The target is a bacterial DUF2442 domain-containing protein, possibly just one domain of it.

Target sequence: MSSHQNAYAQNIQCTEYDLLVDLQDGRRLSIPLSWFPRLQTATPSQRENYVLMGGGLGVHWPELDEDISVEGLLRGQKVSQ

Starting nanobody, numbered sequentially along the chain: DVQLQASGGGSVQAGGSLRLSCVASQNIESMLAVGWYRQVPGSQRERVALIVDDQIKYAGSVEGRFTISRDNAKNSIYLQMNNLKPEDSAVYYCRALLDGSYWGQGTQVTVSS

Modelled complex:
């Protein structure tokens, strides 16, 4: 059986408590927003202002000093650390 | 895992220049992003310069004074810092983003007036 394929984000949403990442393969990741203090304290406009990196391998927020890897999220890495 | 080794920090008078270097343990061309961050005690780390999808982004406070570059053959990332100001004093960290976030150990830059 073939080894892993990369996971690509297609949509990002922030709720009051969670960062939601929709993947192109139909999965959805839900990560506590508290892992991302800059997102947690950001305005809704700032949270929505994101750019997908590498076709969805990562997420870049131009107005915030936050850049994340989708594979990093799948591995459970906390950005605040 | 990606290991990063930063160097080039030091003390310099205002108006001076420094060049920071960061050597990665593997191919930096495959990274989603590589960049430099800085931190002053009591504050959060701030993004200074970033290469992402082959585009370069700078913090407004360093615009026109700092230049980030990379040498894929040497797996190295550089930050040329010109016209340094006291407010540029900080610990500078290089970062690589791939299947997670990887940080160098930091190098101190001190700018005296």
């Amino acid at each position: 059986m073939s080894s892993h394929q990369n996971a690509y984000a297609q949509n990002i949403q922030c709720t009051e408590y969670d960062l939601l990442v929709d993947l192109q393969d139909g999965r959805r990741l839900s990560i506590p927003l508290s892992w991302f203090p800059r997102l947690q304290t950001a305005t809704p406009s700032q949270r929505e202002n994101y750019v997908l990196m590498g076709g969805g391998l990562g997420v870049h927020w131009p107005e915030l000093d936050e850049d994340i890897s989708v594979e990093g999220l799948l591995r459970g890495q906390k950005v605040s650390q | 895992d990606v290991q990063l080794q930063a160097s080039g920090g030091g003390s310099v008078q205002a108006g001076g220049s420094l060049r920071l270097s960061c050597v990665a343990s593997q191919n930096i061309e495959s990274m989603l992003a590589v960049g430099w961050y800085r931190q002053v005690p009591g504050s959060q780390r701030e993004r200074v310069a970033l290469i992402v999808d082959d585009q370069i982004k700078y913090a407004g406070s360093v615009e026109g004074r700092f230049t980030i570059s990379r040498d894929n053959a040497k797996n190295s990332i550089y930050l040329q810092m010109n016209n340094l100001k006291p407010e540029d004093s900080a610990v500078y960290y290089c970062r690589a983003l791939l299947d997670g976030s990887y940080w160098g150990q930091g190098t101190q830059v001190t700018v005296s007036s």

All structures and binding effects here, however plausible, are computed rather than measured.

## Trial 1: CDR3 position 97

The first substitution is phenylalanine in place of the binder's Leu97, which packs against target Asp67, Ile68 and Ser69. Carrying it, the complex is predicted to be more stable, and this becomes the template. The ring keeps those partners and adds target Met53, probably filling the space more fully. Framework contacts also rearrange: binder Tyr37 switches its hydrogen bond from target Asp67 to Asp65, and binder Arg47 forms a salt bridge with Asp65, while backbone-mediated bonds to target Arg38 and Trp61 disappear.

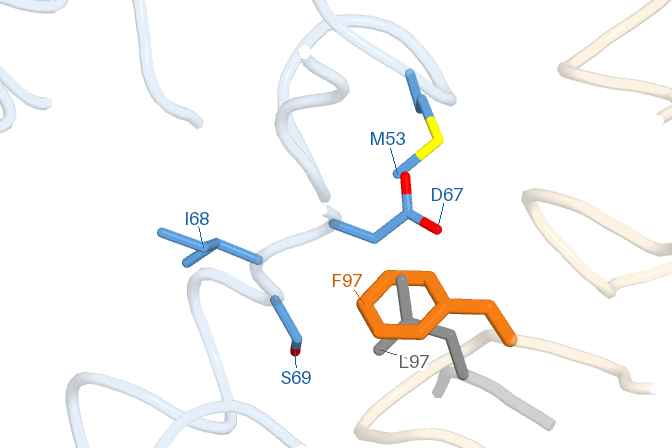
Phenylalanine (orange) in place of Leu97 (gray), with target Met53, Asp67, Ile68 and Ser69 in blue. These views use one predicted model apiece and draw its polar contacts as dashes; the description keeps to bonds found in a majority of the models.

## Trial 2: CDR2 position 53

Next is arginine in place of the binder's Asp53, which hydrogen-bonds to the backbone of target Gly54. The binder ends up binding far worse in the prediction, so aspartate stays. Arginine bonds to the backbone of target Leu52 instead. Its length or positive charge may be a poor match for this spot.

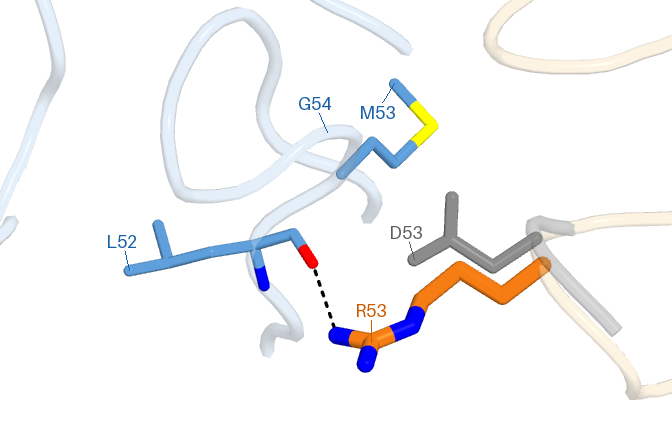
Arginine in place of Asp53, near target Leu52, Met53 and Gly54.

## Trial 3: CDR2 position 57

Tyrosine goes in place of the binder's Lys57, which has no lasting contact with the target. Predicted binding after this substitution is improved, and the template now carries both Phe97 and Tyr57. The tyrosine rests against target His60 and Pro62. Aromatic rings pack well on histidine and proline, which likely turns an idle position into a useful one.

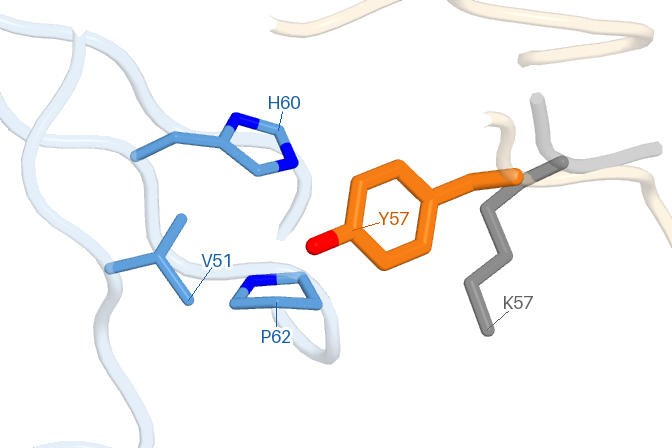
Tyrosine in place of Lys57, near target Val51, His60 and Pro62.

## Trial 4: CDR3 position 99

This trial puts tyrosine in place of the binder's Asp99, the salt-bridge partner of target Arg75. The modelled complex appears about as stable as the template, which keeps its aspartate. Tyrosine gives up the charge pair and lies against target Glu71, so the new packing may offset the loss.

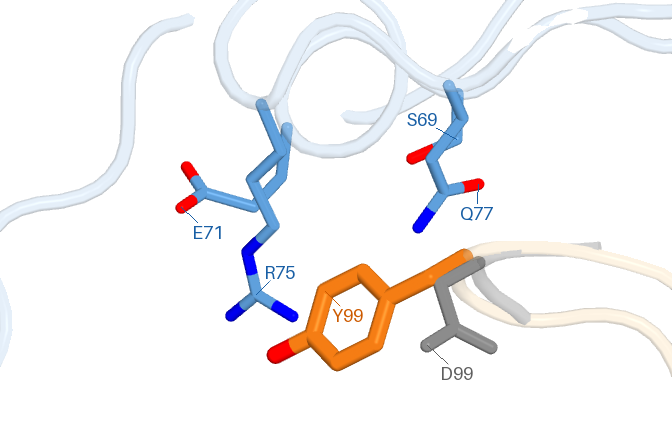
Tyrosine in place of Asp99, near target Glu71 and Arg75.

## Trial 5: CDR3 position 97

With valine in place of Phe97, the binder changes the residue that touches target Met53, Asp67, Ile68 and Ser69. It is predicted to bind worse, and phenylalanine stays. Valine only grazes Met53 and seems too short to cover the patch. Binder Leu98 gains a backbone hydrogen bond to target Ser69, apparently not enough to compensate.

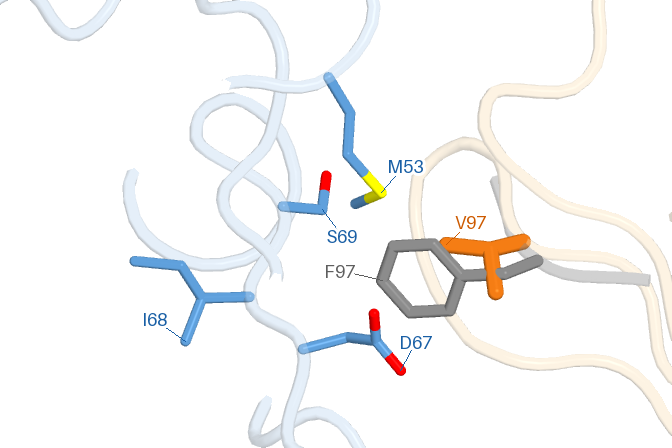
Valine in place of Phe97, near target Met53, Asp67, Ile68 and Ser69.

## Trial 6: CDR1 position 32

Here tryptophan goes in place of the binder's Leu32, which in the template nestles against target Met53 and Leu57. Computed binding is sharply reduced, and the substitution is dropped. The tryptophan cannot be placed reliably, so there are no contacts to interpret. Its double ring may simply be too large.

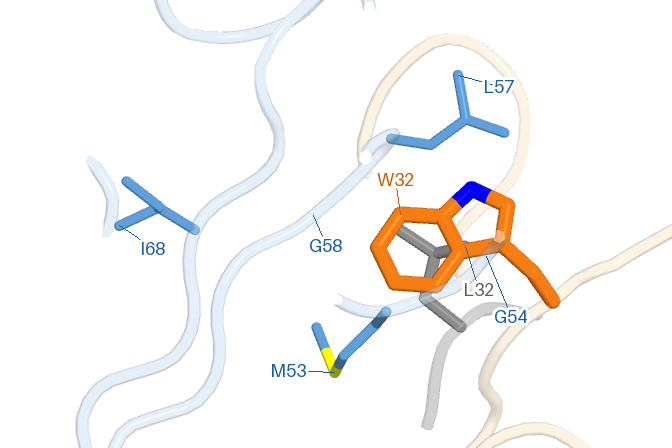
Tryptophan in place of Leu32, near target Met53, Gly54, Leu57 and Gly58.

## Trial 7: CDR1 position 32

Histidine is tried in place of the same Leu32, next to target Met53 and Leu57. Carrying it, the complex is predicted to be far less stable than the template, so leucine remains. Histidine touches both residues too, so the contacts alone don't explain the drop. A flat, polar ring plausibly suits these greasy neighbours less well than a branched aliphatic chain.

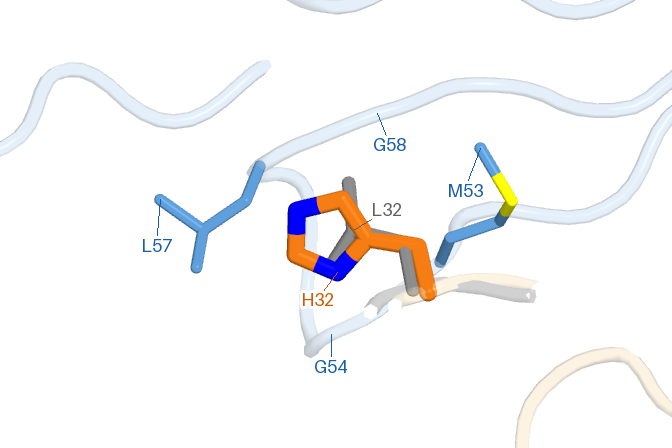
Histidine in place of Leu32, near target Met53 and Leu57.

## Trial 8: CDR2 position 57

Proline goes in place of the binder's Tyr57, whose ring lies on target His60 and Pro62. The binder ends up with weaker predicted binding, and tyrosine is retained. Proline makes no persistent target contact. It probably lacks the reach, and it may also constrain the binder's backbone.

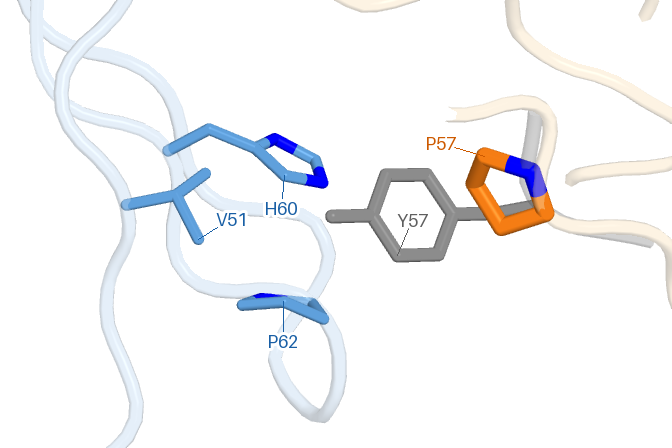
Proline in place of Tyr57, near target His60 and Pro62.

## Trial 9: CDR3 position 97

The substitution is histidine in place of the binder's Phe97, which spans target Met53, Asp67, Ile68 and Ser69. Expected binding is greatly reduced, leaving the template as it is. Histidine holds on to Asp67 and Ile68 but loses Met53 and Ser69. Aromatic character alone seems insufficient when the ring is smaller and more polar.

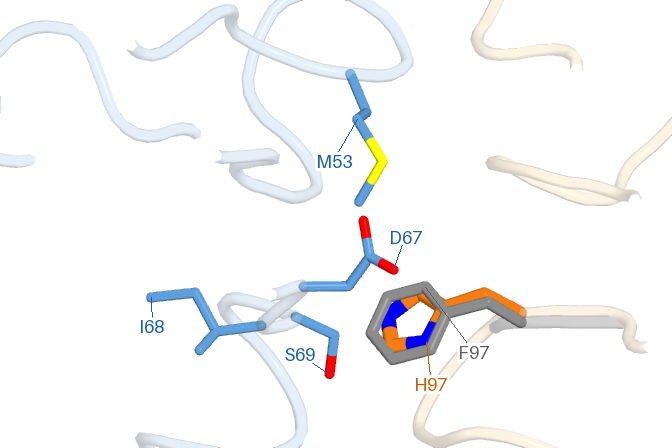
Histidine in place of Phe97, near target Met53, Asp67, Ile68 and Ser69.

## Trial 10: CDR2 position 53

Asparagine goes in place of the binder's Asp53, which touches target Met53 and hydrogen-bonds to the backbone of target Gly54. The modelled complex looks as stable as before, and the template keeps aspartate. Asparagine loses the Met53 packing but bonds to the target backbone at both Leu52 and Gly54. Taken with the arginine result, this suggests that a short polar side chain matters more than negative charge.

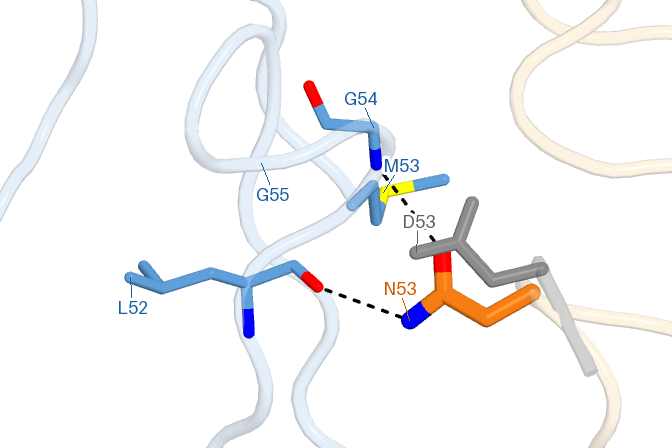
Asparagine in place of Asp53, near target Leu52, Met53 and Gly54.

## Trial 11: CDR3 position 97

Leucine in place of Phe97 restores the binder's original residue at the patch formed by target Met53, Asp67, Ile68 and Ser69, now with Tyr57 present. The binder is predicted to bind far worse, so Phe97 stays. Leucine reaches only Met53 and Asp67, supporting the idea that the patch needs a broad hydrophobic ring. The contacts don't explain why it costs more than valine.

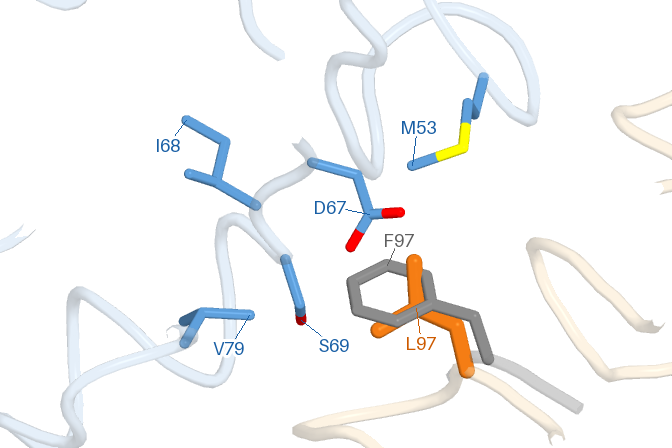
Leucine in place of Phe97, near target Met53, Asp67, Ile68 and Ser69.

## Trial 12: CDR1 position 32

Now tyrosine goes in place of the binder's Leu32, the neighbour of target Met53 and Leu57. Predicted binding falls steeply, and leucine is kept. Tyrosine touches both residues plus target Gly54 and Gly58, and hydrogen-bonds to the Leu57 backbone, but the nanobody shifts. Binder Tyr37 loses target Asp65 and bonds to Asp67, binder Arg47 loses its Asp65 salt bridge, and binder Gln44 and Arg45 meet target Arg38. The ring likely fits only by displacing the binder, so extra local contacts can be misleading.

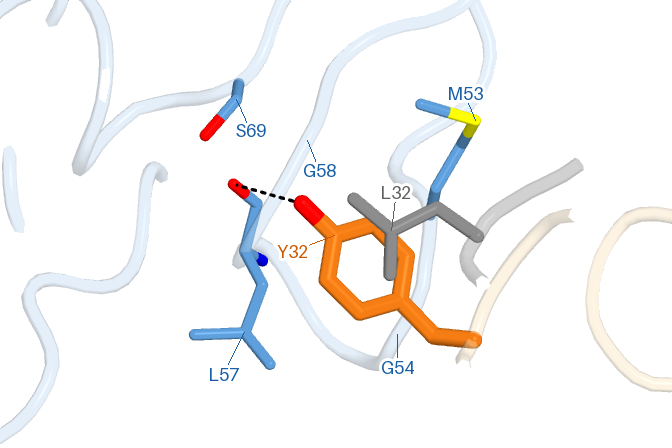
Tyrosine in place of Leu32, near target Met53, Gly54, Leu57 and Gly58.

## Trial 13: CDR2 position 57

This trial has aspartate in place of the binder's Tyr57, which covers target His60 and Pro62. The computed complex is less stable than the template, and the substitution is set aside. Aspartate merely brushes Pro62. Like lysine and proline, it lacks the broad aromatic face that this surface appears to favor.

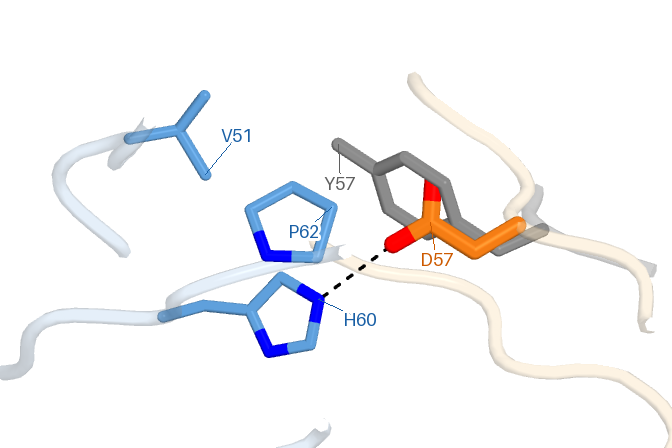
Aspartate in place of Tyr57, near target His60 and Pro62.

## Trial 14: CDR3 position 98

Arginine goes in place of the binder's Leu98, which has only a glancing contact with target Ser69. The binder is expected to bind about as well as before, and leucine stays. Arginine is just as marginally involved with Ser69, suggesting that this side chain contributes little to the interface.

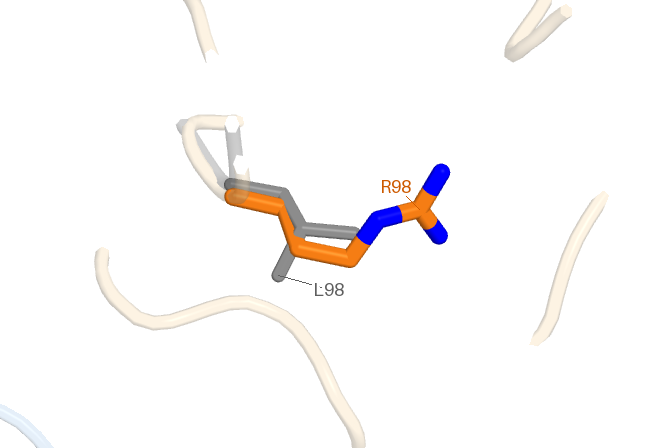
Arginine in place of Leu98, with no target residue close enough to be drawn.

## Trial 15: CDR3 position 95

Leucine is tried in place of the binder's Arg95, which forms a salt bridge with target Asp67. Modelled binding is reduced, so the template keeps arginine. Leucine finds no stable partner on the target. Shorter and uncharged, it presumably offers nothing to replace the charge pair.

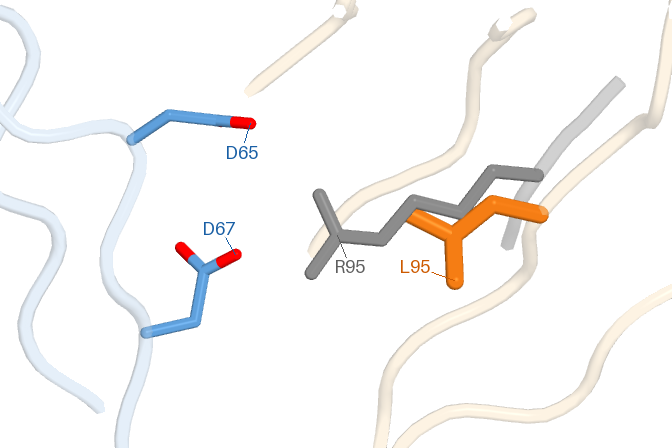
Leucine in place of Arg95, near target Asp65 and Asp67.

## Trial 16: CDR3 position 95

Tyrosine goes in place of that same Arg95, opposite target Asp67. Carrying it, the complex is predicted to be less stable, and arginine again stays. Tyrosine does hydrogen-bond to Asp67, but a neutral donor appears to be an inadequate stand-in for a positive charge.

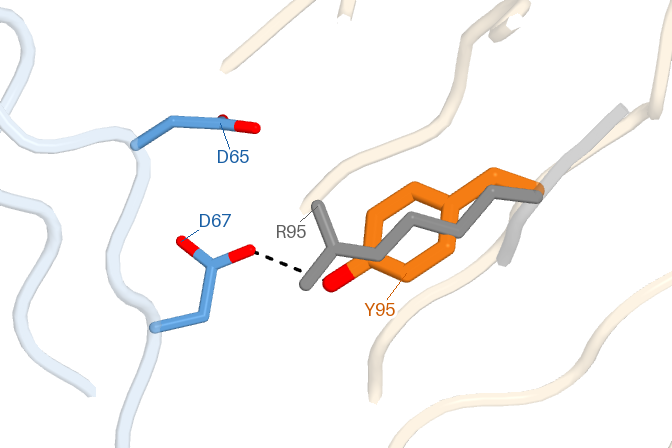
Tyrosine in place of Arg95, near target Asp65 and Asp67.

## Trial 17: CDR3 position 101

Proline goes in place of the binder's Ser101, which lightly touches target Gln81. The binder ends up with about the same predicted binding, and serine is retained. Proline packs against Gln81, while binder Tyr57 loses its contact with target His60. The two effects may cancel.

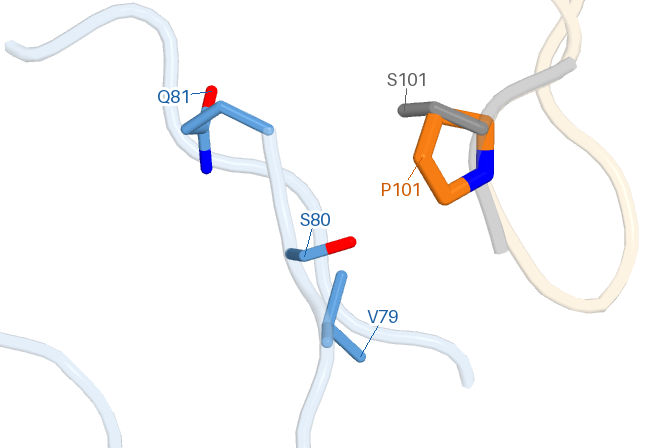
Proline in place of Ser101, near target Val79, Ser80 and Gln81.

## The final design and what the target wants

The best design is the template from trial 3, with phenylalanine in place of Leu97 and tyrosine in place of Lys57. It is predicted to bind far better than the starting nanobody, and its interface is modelled with confidence.

Final sequence: DVQLQASGGGSVQAGGSLRLSCVASQNIESMLAVGWYRQVPGSQRERVALIVDDQIYYAGSVEGRFTISRDNAKNSIYLQMNNLKPEDSAVYYCRAFLDGSYWGQGTQVTVSS

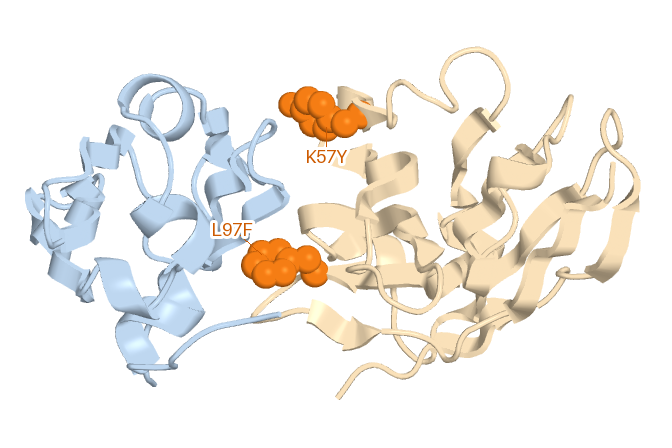
The final complex, with the target pale blue, the binder pale orange and the substituted Tyr57 and Phe97 side chains as orange spheres.

The predictions favor a binder that surrounds target Met53 with well-fitted side chains. Binder position 97 does best with phenylalanine, which also covers target Asp67, Ile68 and Ser69, while valine, leucine and histidine fall short. Position 32 favors leucine against target Met53 and Leu57, and every ring tried there carries a large predicted cost. Position 53 suits a short polar residue, aspartate or asparagine, that bonds to the target backbone. Avoid arginine there.

Beyond that cluster, the predictions favor tyrosine at binder position 57, over target His60 and Pro62, rather than lysine, proline or aspartate. They also favor arginine at 95, paired with target Asp67, over either neutral replacement. Binder Tyr37 and Arg47 hold target Asp65, and binder Val52 touches target Met53 and His60, though none of these is tested by substitution. Positions 98, 99 and 101 each tolerate the one alternative tried, making them the likeliest places for variation.